The target is the HicB-like antitoxin of toxin-antitoxin system domain-containing protein from Burkholderiales.

Target sequence: MDIPIVIFKDEGSVYGVSVPDIQGVHSWGDTVEDALKNVKEAITCHIETLVELGEPVEIGQSKIGDLQADPQYVGGIWALVMIDLDQRDSNP

Starting minibinder: MPLFAGQNMVVVTLNVVGSRPKFVEKLKRDLEDLVKRVKEEGFGALLLEKRVGDNSYFVVILPEKFEDEVVRRYREILKEAAND

Folding the sequences together gives this model.
Amino acid sequence: MDIPIVIFKDEGSVYGVSVPDIQGVHSWGDTVEDALKNVKEAITCHIETLVELGEPVEIGQSKIGDLQADPQYVGGIWALVMIDLDQRDSNP
Amino acid sequence: MPLFAGQNMVVVTLNVVGSRPKFVEKLKRDLEDLVKRVKEEGFGALLLEKRVGDNSYFVVILPEKFEDEVVRRYREILKEAAND
């Protein structure tokens, strides 16, 4: 399952990462490459936590083009990250 | 009506991978203080610490209205780490 994420450079040299389609996931990295790796692990940890708590796993199905138009994400670097959620379930 | 945040709760997962231990501890204490304050205001709140290998994660469970504050505190500590 491919999930859009947005990477933005905060003050200093760190890259913050937001996940618009999954509420509550926040990550970072020292480089863009680390930010991509780290957010993938953060999403996995978050989903596992929701399952452990018996909470619904709700993931939006936004298109990157629509997200890029949102003023809150202006200037961000967009990527799709592959998350292992029984890979064949493309319809939540 | 009791102030049960369970129906309006959010799960906030914060990645602290690669952060120096002093900033991980600083974030932990800051989140503990926030959870304490949220409870004193009559809401439910919980802080979990998870480790996967060398990676640390904080999971904060609290009313949705506090999510922005959690994120602000997280980003501020990351900025301090970057400047130190």

Every structure and binding outcome described here is computationally predicted, not measured.

## Variant 1: A5S and V16A

Both substitutions fall in binder loops: A5 has no stable contact with the target, and V16 only grazes target W28. Predicted binding is unchanged, so the starting design remains the incumbent. Neither new residue engages the target, which suggests that the original side chains contribute little.

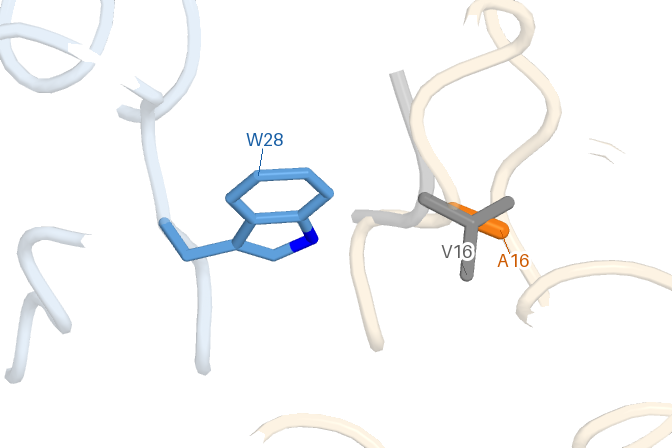
V16A near target W28, with the old side chain in gray, the new one in orange and the target in blue. The close-ups each come from a single predicted structure, whose polar contacts are dashed; the text counts only contacts that most of the models share.

## Variant 2: T13Y and Y74F

T13, in the binder's first strand, pairs its backbone with target G24 and H26, and both packs against and hydrogen-bonds to H46. Y74, in the second helix, rests on target H26 and S27. Predicted affinity falls sharply. Y13 keeps the pairing and reaches target C45 and T49, while F74 shifts to target W28. Binder L14 and N15 lose contacts with target H26, so the bulky ring at 13 may distort the strand, though neither substitution is tested alone.

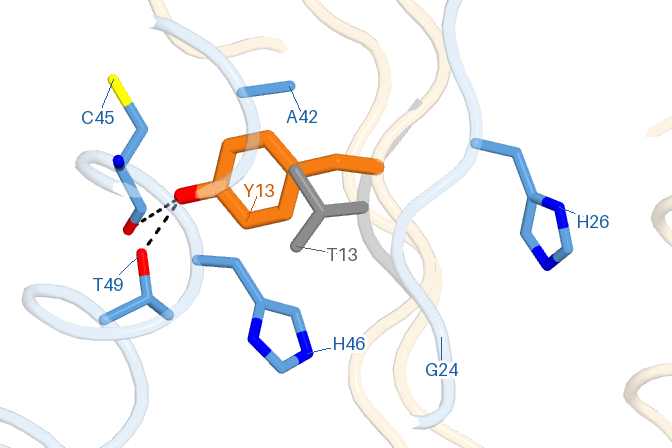
T13Y with target G24, H26, C45, H46 and T49.

## Variant 3: V59K and Y74T

V59, in the binder's third strand, sits against target T49, and Y74 covers target H26 and S27. This variant is predicted to bind more weakly. K59 contacts target C45 and hydrogen-bonds to T49, interactions that binder K50 gives up, and T74 touches target W28. The two lysines may compete for one patch, although the threonine could share the cost.

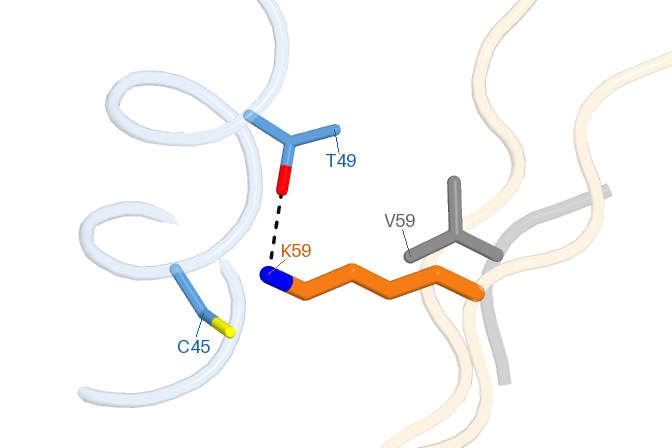
V59K beside target C45 and T49.

## Variant 4: T13H and Y74F

Histidine replaces the threonine that meets target H46, and Y74, over target H26 and S27, loses its hydroxyl. Predicted binding is greatly reduced. Yet H13 keeps the backbone pairing and hydrogen-bonds to target H46 and T49, and F74 adds target W28 to its contacts. Binder I61 leaves target L53, but otherwise the contacts do little to explain the drop. A ring at 13 may simply fit poorly.

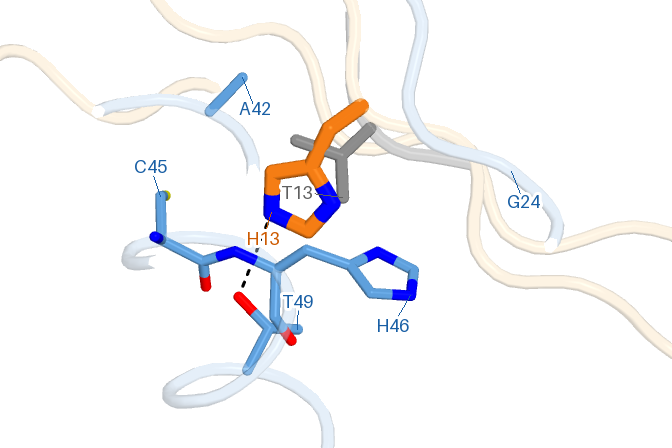
T13H with target G24, C45, H46 and T49.

## Variant 5: F43K and K79V

Binder F43 lies in a loop with no steady target partner, and K79, in the second helix, leans on target E11. Predicted affinity holds level. K43 stays out of the interface and V79 just brushes E11, so the lysine's contact appears dispensable.

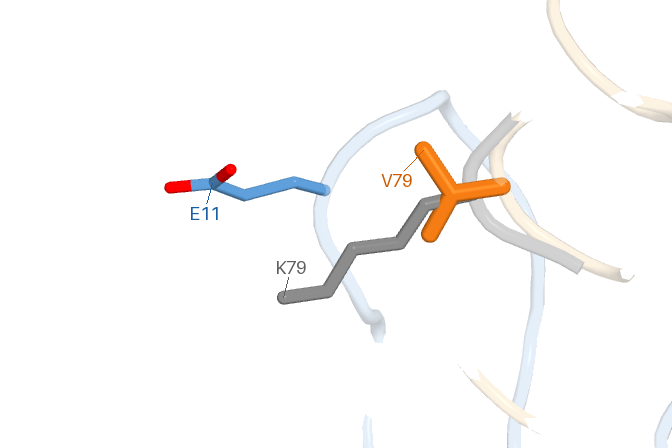
K79V next to target E11.

## Variant 6: N15L and V17Y

N15, in the binder's first strand, makes backbone hydrogen bonds to target H26 and W28 and touches S27. V17, in the following loop, bonds through its backbone to target W28 and contacts N38. Predicted binding is essentially unchanged. Both new residues pack against W28, and Y17 hydrogen-bonds to target D30 and N38. These gains may only offset the lost backbone bonds to W28.

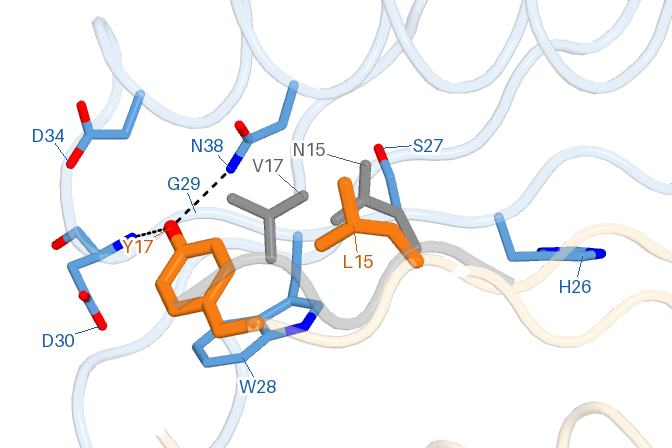
N15L and V17Y with target H26, S27, W28, D30 and N38.

## Variant 7: V12L and K50R

Binder V12, in the first strand, lies on target G24. K50, in the second, runs along target C45, hydrogen-bonds to T49 and forms a salt bridge with E52. The variant is predicted to bind about as tightly as the incumbent. L12 and R50 reproduce those contacts, as conservative replacements often do.

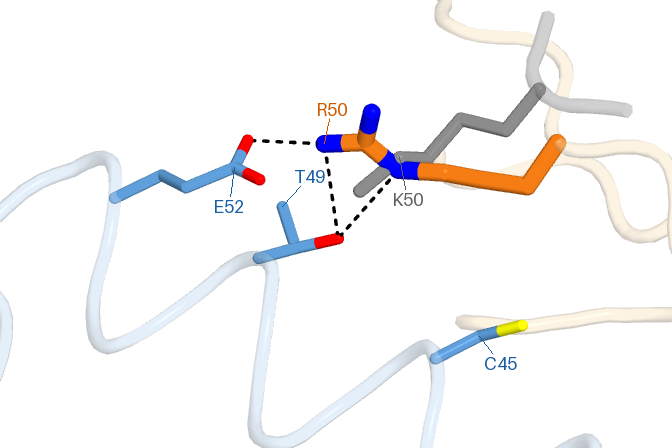
K50R with target C45, T49 and E52.

## Variant 8: V11Y and Y74M

V11, in the binder's first strand, nestles against target H46 and L50, while Y74 contacts target H26 and S27. There is no clear change in predicted affinity. Y11 keeps L50 but trades H46 for target L53 and a hydrogen bond to E55, and M74 moves to target W28. This looks like an even exchange of contacts.

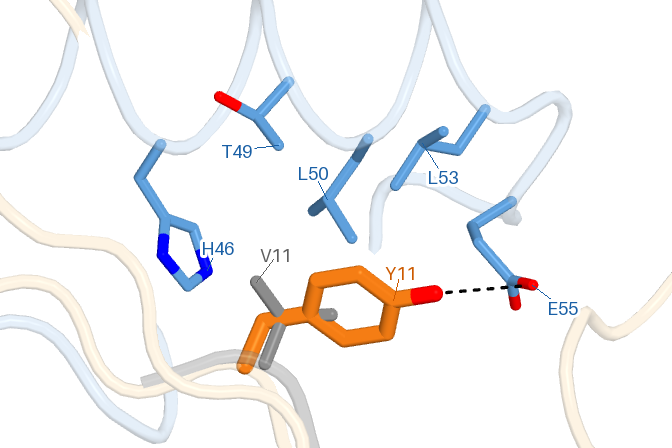
V11Y among target H46, L50, L53 and E55.

## Variant 9: K50R and Y57I

Binder K50 spans target C45, T49 and E52. Y57, in the third strand, covers target E41, A42 and C45 and hydrogen-bonds to E41. Predicted binding is unchanged. R50 adds a salt bridge to target E48, while I57 loses A42 and the hydrogen bond. Either the effects cancel or neither matters much.

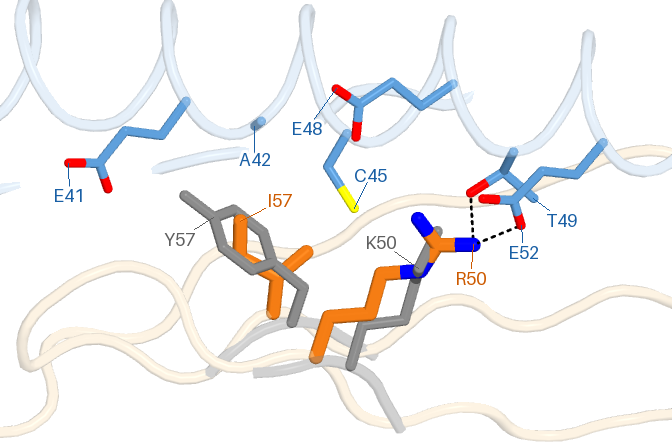
Y57I and K50R with target E41, A42, C45, E48 and E52.

## Variant 10: M1S and Y74S

The binder's terminal M1 has no lasting target contact, and Y74 lies over target H26 and S27. Predicted binding is improved, and this variant becomes the incumbent. S1 grazes target E55, and S74 and binder L14 now touch target W28. Binder R20 gains a salt bridge with target D30. Similar contacts appear in variants that bring no gain, so the cause is unclear and neither substitution can take sole credit.

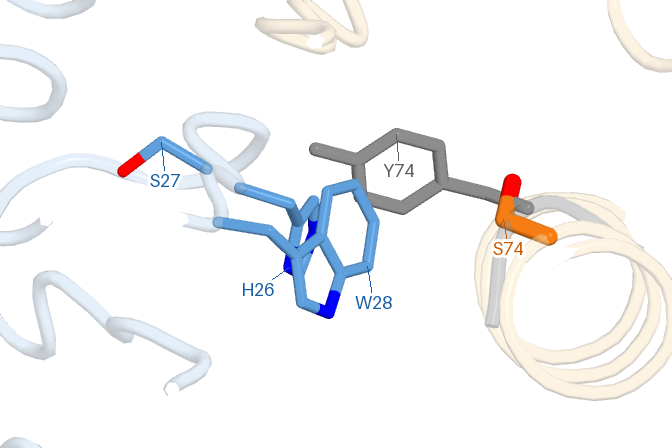
Y74S with target H26, S27 and W28.

## Variant 11: K50R and K79V

In the new incumbent, K50 still meets target C45, T49 and E52, and K79 touches target E11. Predicted affinity stays about the same. R50 keeps the packing and salt bridge without the bond to T49, and V79 still reaches E11. Neither site seems to need lysine specifically.

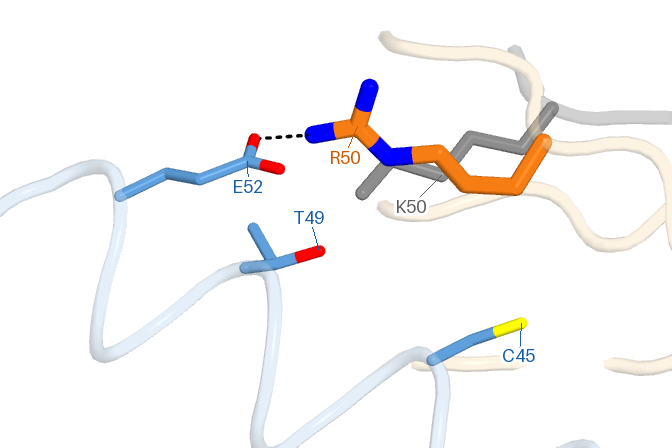
K50R facing target C45, T49 and E52.

## Variant 12: S19L and S74Y

Binder S19, in the loop after the first strand, hydrogen-bonds to target D30, and S74 touches target W28. The variant is predicted to bind more tightly, and both substitutions are carried forward. L19 now packs against W28, the restored Y74 returns to target H26 and S27, and binder N15 gains hydrogen bonds to target S27 and N38. Leucine suits the broad indole surface of W28, and the pair plausibly covers more of this target strand than the serines do.

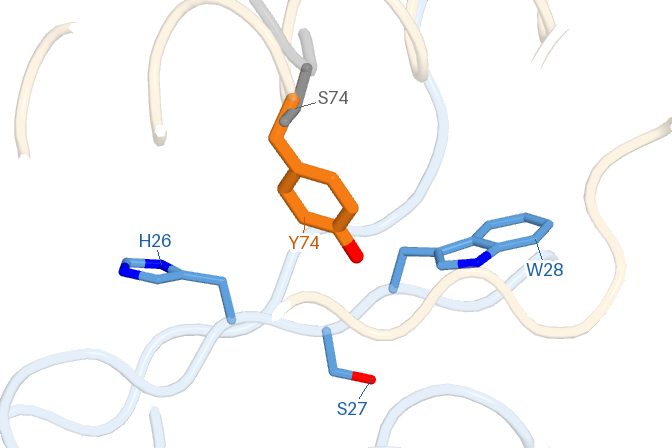
S74Y with target H26, S27 and W28.

## Variant 13: L19P and L78F

Both binder leucines contact target W28, and L78, in the second helix, also meets target V14. Predicted affinity is far lower. P19 makes no stable contact, F78 loses V14, and the backbone bonds from binder N15 and V17 to target H26 and W28 disappear. Proline may bend the loop out of register, though the larger F78 could also disturb the packing.

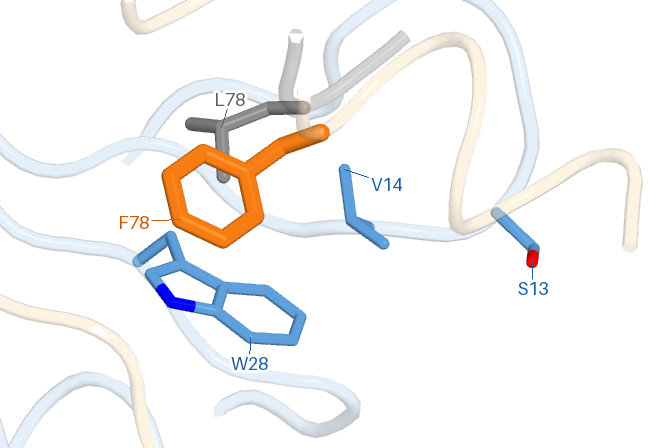
L78F near target S13, V14 and W28.

## Variant 14: L14R and K50R

L14, in the binder's first strand, rests against target H26, and K50 contacts target C45, T49 and E52. Predicted binding is severely reduced. R14 scarcely reaches H26, and binder T13 loses its backbone bond to that residue. R50 keeps the lysine's contacts and is tolerated in earlier variants, so the likelier cause is the long, charged side chain at 14.

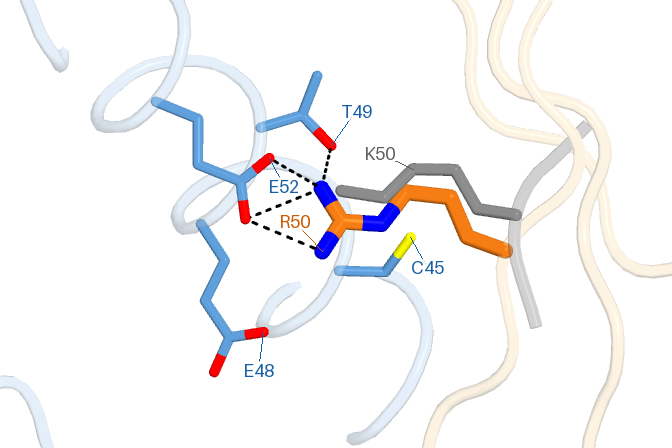
K50R with target C45, E48, T49 and E52.

## Variant 15: T13Y and R75E

Binder T13 pairs with target G24 and H26 and engages H46. R75, in the second helix, lies on target F8 and hydrogen-bonds to target S18. Predicted affinity decreases steeply. The binder cannot be placed reliably, so no new contacts can be read. The result fits the other ring substitutions at 13, but the charge reversal may contribute.

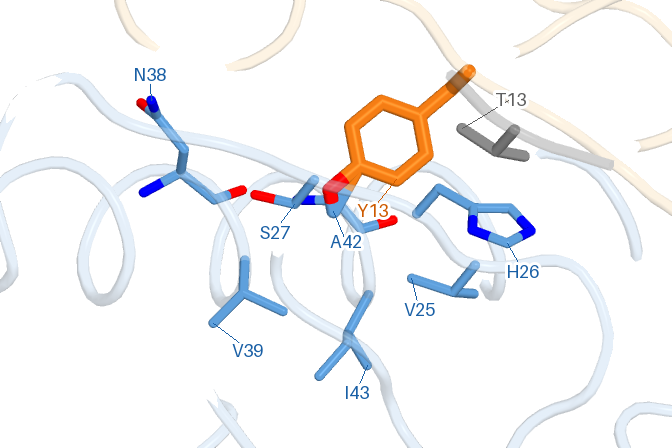
T13Y with target V25, H26, S27, N38 and A42.

## Variant 16: V17S and V71T

Binder V17 bonds through its backbone to target W28, and V71, in the second helix, touches target H26. Predicted affinity increases, making this the incumbent. S17 and T71 keep the same contacts, which therefore do not explain the gain. Small polar side chains may suit these surroundings better, but their separate effects are unknown.

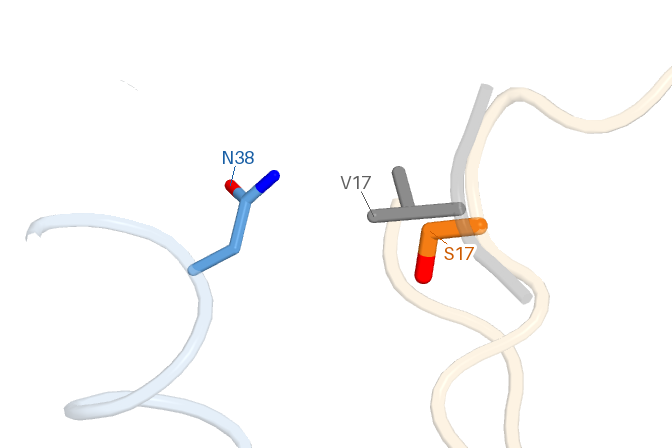
V17S near target N38.

## Variant 17: Y57Q and K79E

Binder Y57 now sits on target A42 and C45, while K79 hydrogen-bonds to the backbone of target E11 and, through its own backbone, to target S13. Predicted binding is unchanged. Q57 preserves the packing, and E79 only skims target G12 and S13. Apparently neither the ring nor these bonds to the target loop are essential.

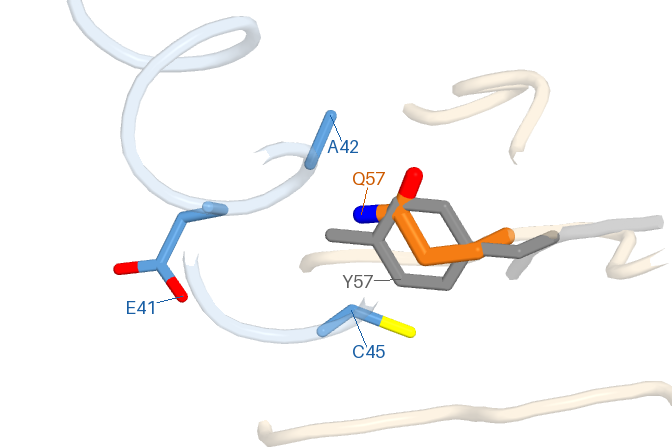
Y57Q with target E41, A42 and C45.

## Variant 18: Y57F and K79A

The same binder residues change: Y57, on target A42 and C45, and K79, at target E11 and S13. Predicted affinity is on a par with the incumbent's. F57 adds contact with target E41, and A79 retains the backbone bond to S13, which needs no particular side chain. Both positions look permissive.

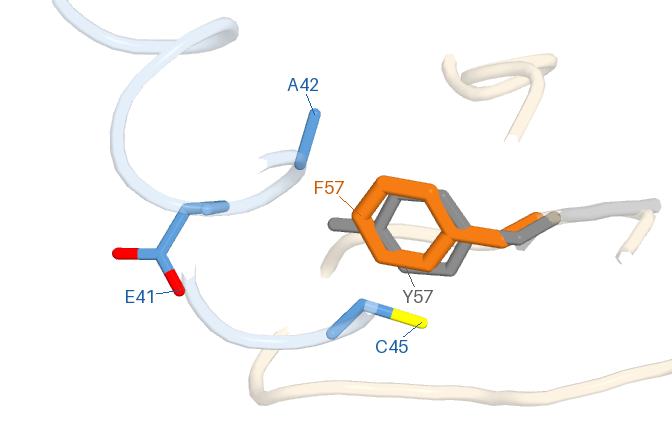
Y57F with target E41, A42 and C45.

## Variant 19: S17I and R75Q

Binder S17 makes a backbone bond to target W28, and R75 packs against target F8. The variant is predicted to bind more weakly. I17 keeps its bond, but Q75 has no steady partner. Losing F8 may be responsible, as may the return of a branched hydrophobic residue at 17.

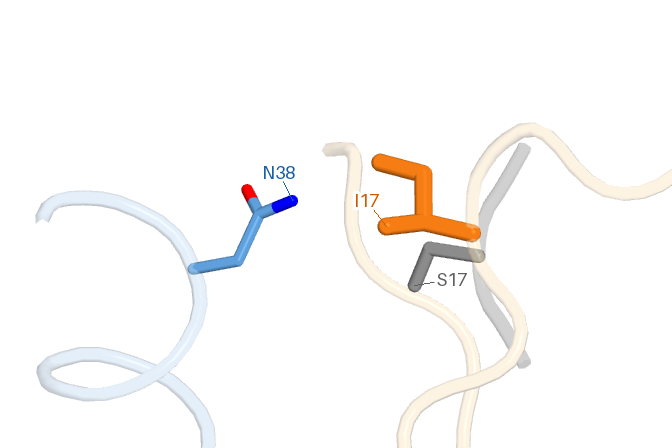
S17I near target N38.

## The final design

The best design overall is variant 16, which is predicted to bind far more tightly than the start. It carries M1S, V17S, S19L and V71T, with position 74 back at tyrosine.

Final sequence: SPLFAGQNMVVVTLNVSGLRPKFVEKLKRDLEDLVKRVKEEGFGALLLEKRVGDNSYFVVILPEKFEDEVTRRYREILKEAAND

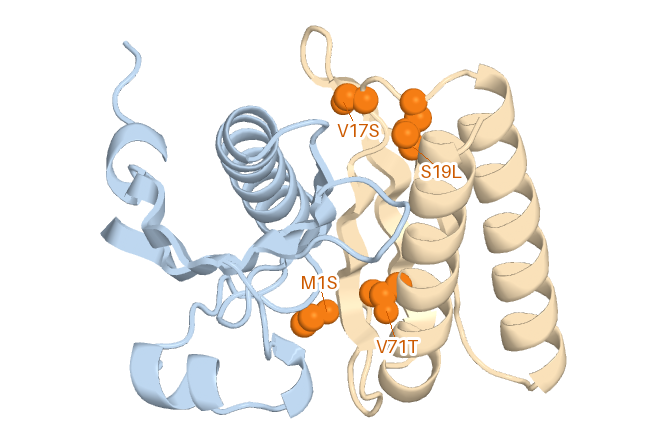
The final complex, with the target pale blue, the binder pale orange and the side chains that differ from the start as orange spheres.

## What this target wants

The predictions favor a binder strand whose backbone, at positions 13 and 15, pairs with target G24 and H26, followed by a backbone bond from position 17 to target W28. Because substitutions come in pairs, individual side-chain preferences are inferences. The clearest are a compact threonine at 13 against target H46 and a hydrophobic leucine at 14 against target H26.

Around that strand, the favored binder places leucines at 19 and 78 on target W28, small polar residues at 17 and 71, and arginine at 75 on target F8. Tyrosine at 74 serves well alongside L19, though serine also appears in an improved variant. Binder V11, V59 and I61 present nonpolar surfaces to the target helix, and either lysine or arginine at 50 pairs with target E52. Binder positions 57 and 79 accept varied side chains.

The predictions disfavor aromatic rings at 13, arginine at 14, and proline at 19 combined with phenylalanine at 78. Lysine at 59 and replacements of R75 are also suspect. Extra peripheral contacts often leave predicted affinity unchanged, whereas several of the largest predicted losses coincide with broken backbone pairing to target H26.